Researcher: What is the target, and where does the binder sit on it?

Modeller: It is a non-canonical purine NTP pyrophosphatase from Bacteria candidate phyla, possibly just one domain. The site combines an aromatic-rich patch of helices and loops with a polar, acidic loop. Every structure and outcome we discuss is computed, and nothing is measured.

Researcher: The target sequence is: MKRIIFVTGNKYKFEIAQKALKGTGVELIQQKIETPEIQSTDVREIASFSARYAARSLGKPVALTDAGWYITALNGFPGPFIKFINQWLTSEEILKLMEGKKDRRVTIKGCLAYCEPNGELITFSSQAIGSLSEKAVKTNKEENTSINELFIPEGYNGRVESEIPREEMIKYWAKVESYWEKLAGYLK

The starting design, an 88-residue minibinder, is: GLTPAERKALLFKELMVAKARVAKMKAAQKEKAKQSGDKEENDRNDATIFMLQKMVPEGLKVLGEGDLDDAEIYLEVSVLIIDRYLAQ

In silico complex, binder last:
């Protein structure tokens, strides 16, 4: 059983990762630590820097993830800024940016950085494609974000993430965030 | 209507104003953090300012590349966040 610290304060992300690693012999321990912010818009560079810092600080193997959400009609905006867009903008305000846009595609690009305490680092990538709805679907779910009220994942008959049961969405994200499976394979 | 050149000049001026506003926000937050022990609030404020310090220059970059519509998106979102940050 390999134990890795998943550096995140996000319980939903931790549950997704645990689902993805079920039966692989990798055990995650959730731990939140502060990592310095860097001047970069590259999710791989951001994740890599944070993983190196955390591994050194904790003296243990760590994993970190970062993701960008790239809306085709907006030439990739918000990209790596998605977390802050979710914090400051409502789904209706995001929809206003999409006003008059017929292309509803969005690409989610994820990166997992794994780092040993000695500084050895490897990254794995994932990609998912879906679309943004024309109308926001509101919810009271604890894990909800503004973009989740618009995002239509593939395979869910046009339903918006916010209206899909939490357990189904955990299964979805665990599969599309393939970097966890890649990490488990690497560690064998 | 504005010509493309006039629109570019206006977007540049507004992005430079936004850049200056973010610099003022950073200085004010640095001083506030010395006086307040609310770590969670200070962390949220610091993260917001850091994100704006990435977004506004990105707007200036795409403006320089001639992508006026994209530059406007960065400006509008940055100004919205700045205004909300200062109102809290």
């Amino acid at each position: 059983m390999k134990r890795i610290i998943f550096v995140t304060g996000n319980k939903y992300k931790f549950e997704i990762a645990q689902k993805a690693l079920k039966g692989t012999g990798v055990e995650l321990i959730q731990q939140k630590i502060e990592t310095p912010e860097i001047q970069s818009t590259d999710v791989r560079e951001i994740a890599s820097f944070s993983a190196r810092y955390a591994a050194r600080s904790l003296g243990k193997p760590v994993a970190l993830t970062d993701a960008g959400w790239y809306i085709t009609a907006l030439n990739g905006f918000p990209g790596p800024f998605i977390k802050f867009i979710n914090q400051w903008l409502t789904s209706e305000e995001i929809l206003k940016l999409m006003e008059g846009k017929k292309d509803r595609r969005v690409t989610i690009k994820g990166c997992l950085a794994y780092c040993e305490p000695n500084g050895e680092l490897i990254t794995f990538s994932s990609q998912a494609i879906g679309s943004l709805s024309e109308k926001a679907v509101k919810t009271n779910k604890e894990e909800n974000t503004s973009i989740n009220e618009l995002f239509i994942p593939e395979g869910y008959n046009g339903r918006v993430e916010s209206e899909i049961p939490r357990e189904e969405m955990i299964k979805y994200w665990a599969k599309v965030e393939s970097y966890w499976e890649k990490l488990a394979g690497y560690l064998k | 209507g504005l010509t493309p050149a006039e629109r570019k000049a206006l977007l540049f001026k507004e992005l430079m104003v936004a850049k200056a506003r973010v610099a003022k926000m950073k200085a004010a937050q640095k001083e506030k953090a010395k006086q307040s022990g609310d770590k969670e609030e200070n962390d949220r404020n610091d993260a917001t300012i850091f994100m704006l310090q990435k977004m506004v220059p990105e707007g200036l970059k795409v403006l320089g590349e001639g992508d006026l519509d994209d530059a406007e998106i960065y400006l509008e979102v940055s100004v919205l966040i700045i205004d909300r940050y200062l109102a809290q």

We compare each mutant with the template, the best design so far. In binder helix 3, R84 lies against target W88, hydrogen-bonds to its backbone and forms a salt bridge with target E93. What does R84→A do?

Modeller: It gives a large predicted loss, and the binder cannot be placed reliably. Alanine has neither the reach nor the charge for those interactions, which probably anchor this end of the helix.

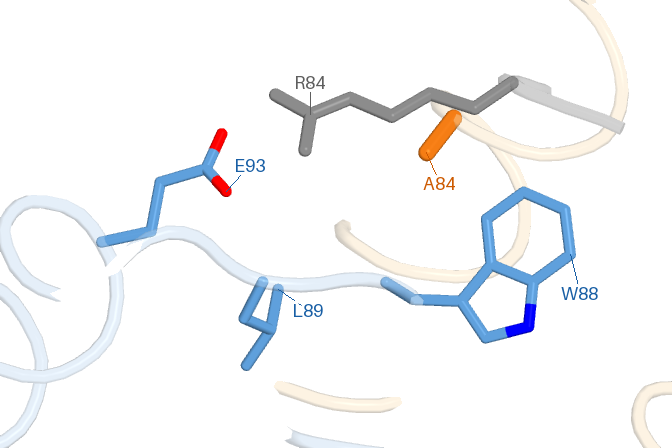
Binder R84→A beside target W88, L89 and E93, with the old side chain gray, the new one orange and target residues blue. Only one of the repeated predictions is pictured each time, with dashes for its possible hydrogen bonds; the text follows the consensus of the predictions, so the two can differ.

Researcher: And R84→D, replacing the same arginine beside target W88 and E93?

Modeller: That mutant ranks far lower, with no dependable pose. Aspartate is short, and its negative charge would presumably repel target E93.

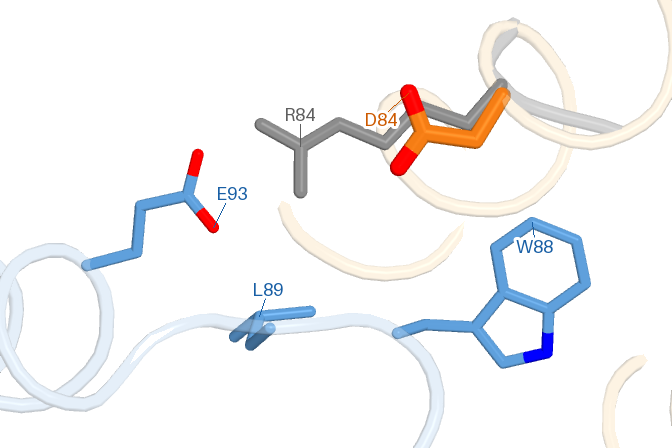
Binder R84→D, overlaid on the template's pose, with target W88, L89 and E93.

Researcher: Binder I81, also in helix 3, rests on target W88 and L89. How does I81→L fare?

Modeller: It is far less likely to bind, by the model, and its placement is uncertain. Leucine is just as large but branches farther from the backbone, so shape seems to matter here.

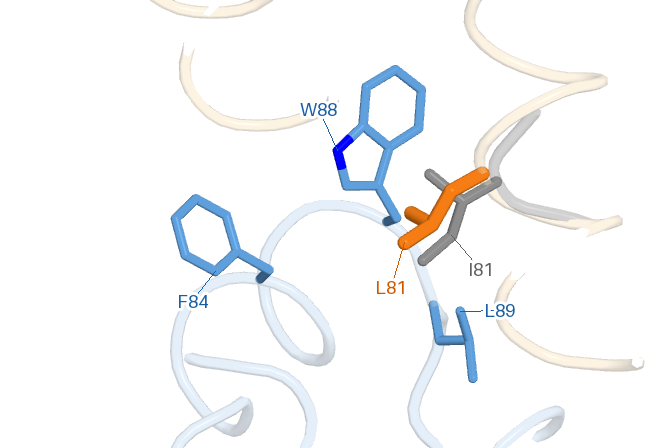
Binder I81→L, overlaid on the template's pose, with target F84, W88 and L89.

Researcher: The binder's terminal loop residue, Q88, only grazes target W88. What about Q88→A?

Modeller: It ranks lower. Alanine makes no lasting contact with the target, but so faint an original contact hardly explains the result.

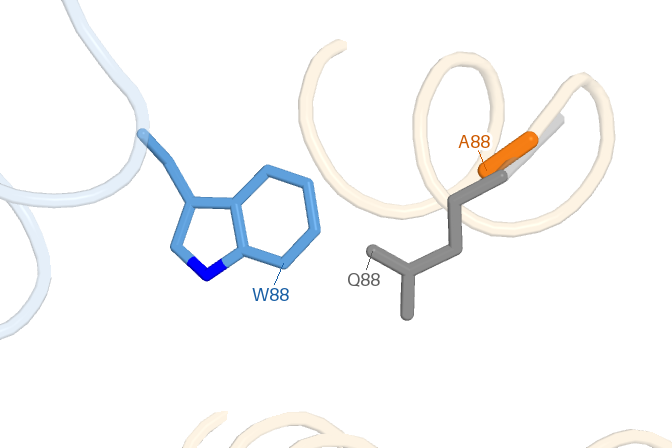
Binder Q88→A beside target W88.

Researcher: In binder helix 2, T48 presses against target W88 and hydrogen-bonds to it. What happens with T48→S?

Modeller: The predicted loss is large, and no convincing pose emerges. Serine keeps the hydroxyl but lacks the methyl group, suggesting that threonine's packing matters.

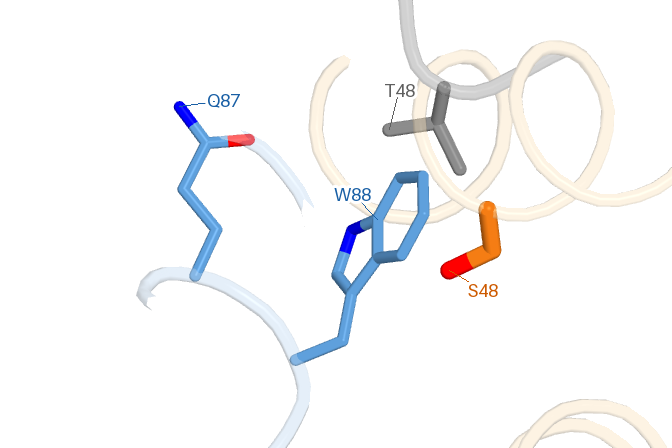
Binder T48→S beside target Q87 and W88.

Researcher: Back at binder I81, against target W88 and L89, what does I81→F give?

Modeller: The mutant ranks far lower and has no reliable placement. The ring may be too bulky. Together with the leucine result, this suggests a space fitted closely to isoleucine.

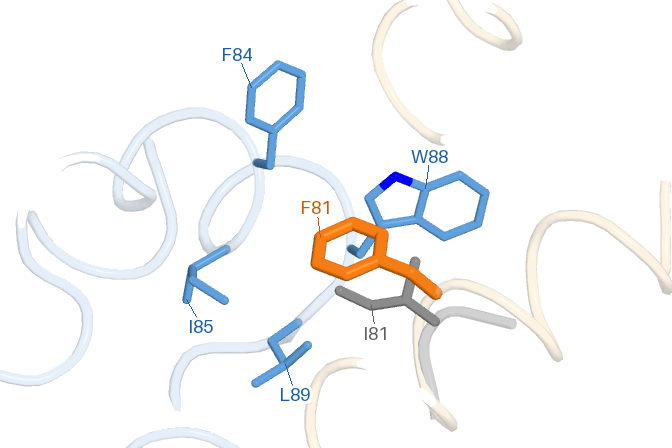
Binder I81→F, overlaid on the template's pose, with target F84, I85, W88 and L89.

Researcher: Binder L80, in helix 3, touches target L89. How about L80→Y?

Modeller: By the model, it is less likely to bind. The pose is uncertain, so I can only infer that a long, polar-tipped ring suits target L89 less well than leucine does.

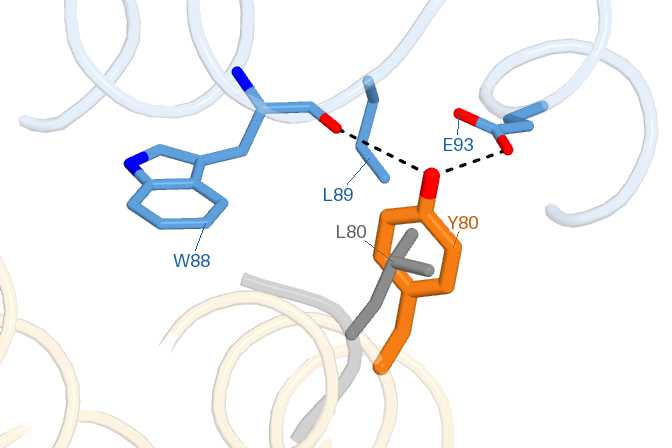
Binder L80→Y beside target W88, L89 and E93.

Researcher: What about R84→K, at the binder arginine that engages target W88 and E93?

Modeller: It ranks higher and becomes the template. Lysine keeps the packing and backbone hydrogen bond with target W88 and the salt bridge to E93, which binder L80 now touches too. Unlike alanine and aspartate, it preserves a long, positive side chain, and its smaller tip may fit more easily than arginine's.

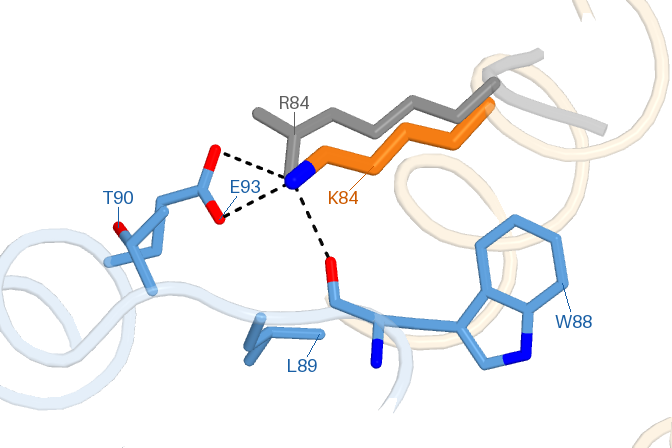
Binder R84→K beside target W88, L89, T90 and E93.

Researcher: One mutant combines E40→Q and M55→E in binder helix 2 with Y74→I in helix 3. Beforehand, E40 has no stable target contact, M55 lies on target F77 and F81, and Y74 on target F77. What is predicted?

Modeller: A large loss. Binder Q40 and E55 have no steady partners, and I74 only brushes target N75. Binder M51 also leaves target F84, binder L80 leaves target E93, and binder D70 loses its hydrogen bond to target N75. Stripping cover from the target's phenylalanines is a plausible cause, though the substitutions cannot be judged separately.

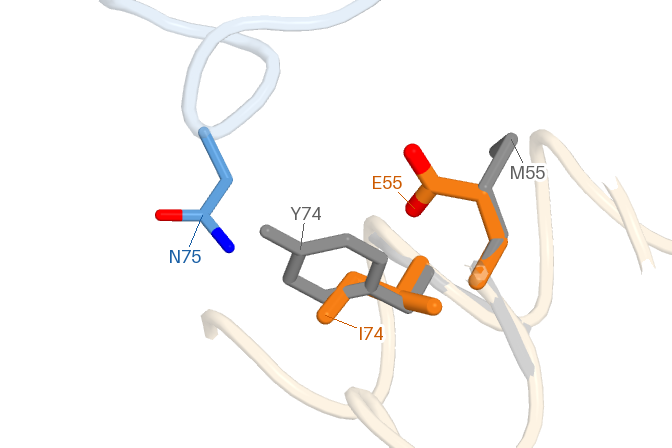
Binder M55→E and Y74→I with target N75, the old binder overlaid on the new pose.

Researcher: Binder V77, in helix 3, sits against target F77 and L97. What does V77→Y do?

Modeller: It makes the design far less likely to bind, by the model, with no trustworthy pose. Valine probably occupies a hydrophobic hollow too small for tyrosine.

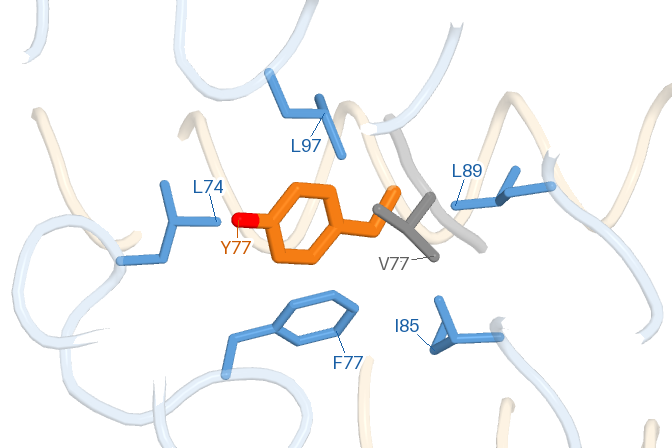
Binder V77→Y among target L74, F77, I85, L89 and L97.

Researcher: Binder D43, in helix 2, lies near target E34, which is also negative. How does D43→R fare?

Modeller: It brings a predicted gain and joins K84 in the template. Arginine lies along target E34 and forms a salt bridge with it, presumably turning repulsion into attraction.

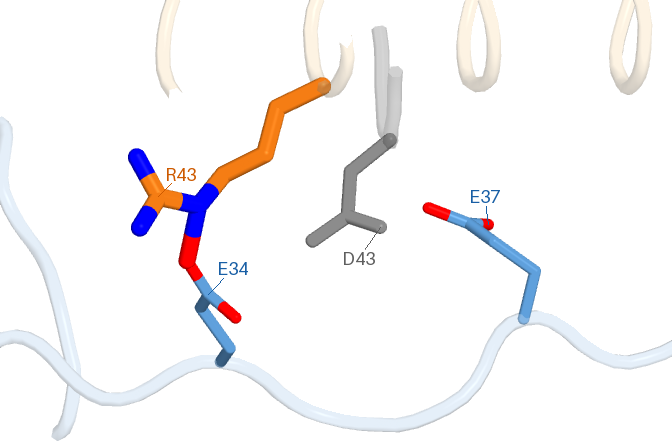
Binder D43→R beside target E34 and E37.

Researcher: Binder Y85, in helix 3, leans on target W88. What about Y85→W?

Modeller: The ranking is essentially unchanged, so the template keeps tyrosine. Tryptophan meets the same target residue, and either ring appears to serve.

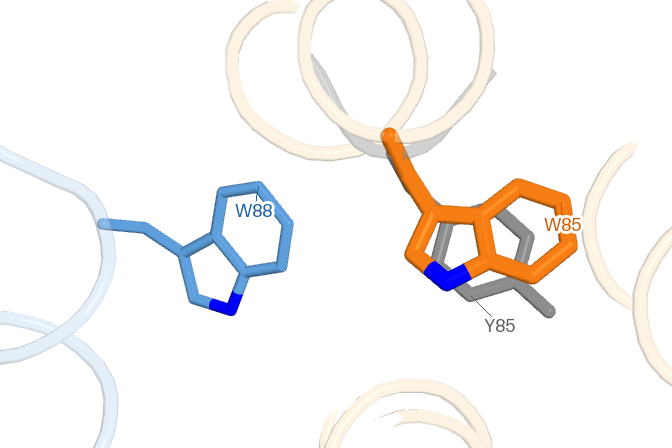
Binder Y85→W beside target W88.

Researcher: Take D67→N in a binder loop, with Y74→L and L80→A in helix 3. D67 has no steady partner, Y74 now contacts target F77 and F81, and L80 contacts target L89 and E93. How does this mutant compare?

Modeller: It ranks far lower, and the pose shifts. Binder N67 and A80 make no lasting contact, while L74 merely grazes target N75. Binder R43 trades its salt bridge with target E34 for one with E37 and approaches the target's positive K83. Target F84 gains contact with binder A47 but loses T48, and binder F50 leaves target E37. Reduced hydrophobic bulk on helix 3 may let the binder slide, but no single substitution can be blamed.

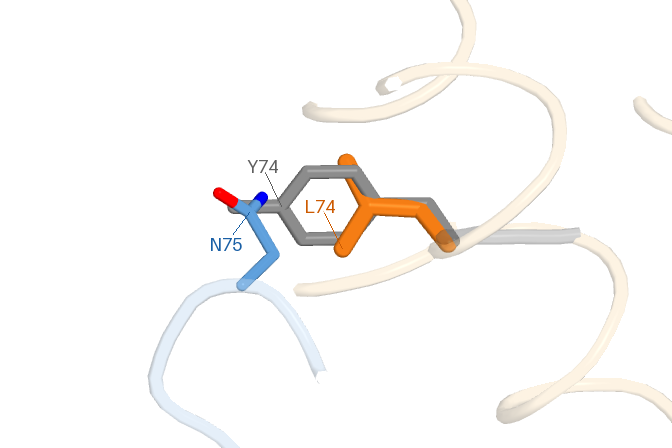
Binder Y74→L with target N75, the old binder overlaid on the new pose.

Researcher: Binder A47, in helix 2, has no stable target contact in the current template. What does A47→H give?

Modeller: A large predicted gain, so it is carried forward. Histidine hydrogen-bonds to target E37, probably helping by reaching an acidic group that alanine cannot engage. The gain comes even though binder T48 loses its hydrogen bond to target W88 and binder M55 loses contact with target F77.

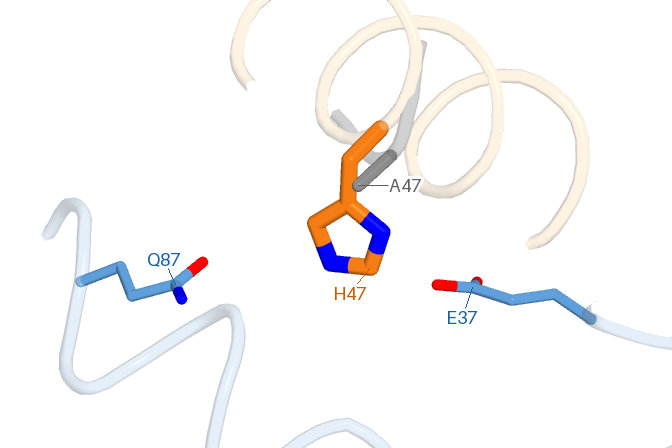
Binder A47→H beside target E37 and Q87.

Researcher: What about T48→I, F50→L and M51→R together in binder helix 2? T48 rests on target F84 and W88, F50 on target E37 and I38, and M51 on target F81 and F84.

Modeller: By the model, this mutant is far less likely to bind. Binder I48 keeps threonine's partners, but L50 loses target I38. Binder R51 stays on target F84, leaves F81, and lies against E37 in a salt bridge. Binder K54 also pairs with target E37, while H47 loses its hydrogen bond there. The new salt bridges apparently cannot make up for that bond and the lost packing, although the individual effects are unresolved.

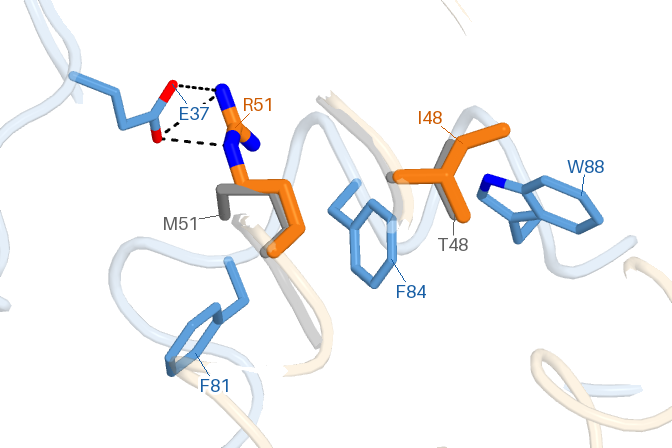
Binder M51→R and T48→I beside target E37, F81, F84 and W88.

Researcher: Consider P57→N and G64→S in binder helix 2, with D70→G in helix 3. Neither P57 nor G64 has a steady target contact, while D70 touches target N75 and hydrogen-bonds to it. What happens?

Modeller: The mutant ranks higher and becomes the template. Binder N57 just brushes target Q39, binder S64 has no steady partner, and binder G70 grazes target N75, which now hydrogen-bonds to binder D67. Replacing proline and glycine may steady helix 2, but the contacts do not clearly explain the gain, and the credit belongs to the set.

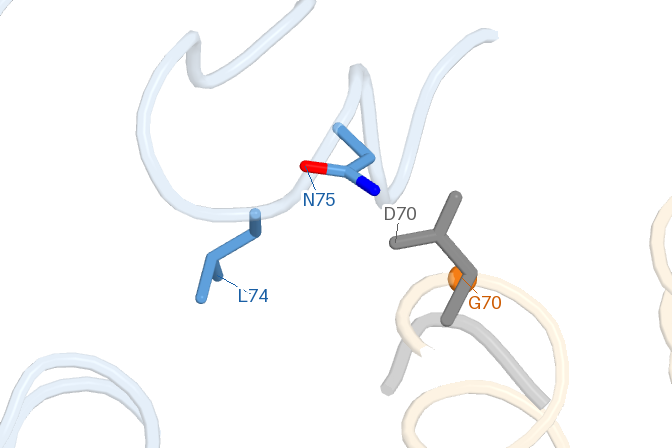
Binder D70→G beside target L74 and N75.

Researcher: Which design ranks highest overall?

Modeller: That template, which ranks far higher than the start and has a confidently predicted interface. It carries D43→R, A47→H, P57→N, G64→S, D70→G and R84→K.

Its sequence is: GLTPAERKALLFKELMVAKARVAKMKAAQKEKAKQSGDKEENRRNDHTIFMLQKMVNEGLKVLSEGDLDGAEIYLEVSVLIIDKYLAQ

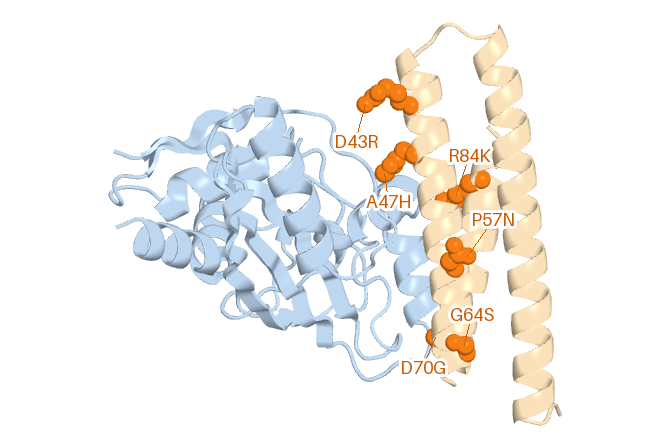
The whole final complex, with the target pale blue, the binder pale orange and side chains that differ from the start as orange spheres.

Researcher: So what does this target want from a binder?

Modeller: The predictions favor closely fitted hydrophobic side chains over target F77, F81, F84, W88 and L89. On binder helix 3, that means a small valine at 77, isoleucine at 81 and leucine at 80, with either tyrosine or tryptophan at 85. On helix 2, threonine is preferred to serine at 48. Binder F50, M51, M55 and Y74 also look worth keeping, though that evidence comes only from combined substitutions.

Around this patch, the predictions favor partners for the target's glutamates: binder arginine at 43 for target E34, histidine at 47 for target E37, and lysine at 84 for target E93 and the backbone of W88. They disfavor a short or acidic residue at binder position 84, aromatic rings at 77, 80 or 81, altered branching at 81, and combinations that give up hydrophobic packing, even when new salt bridges form.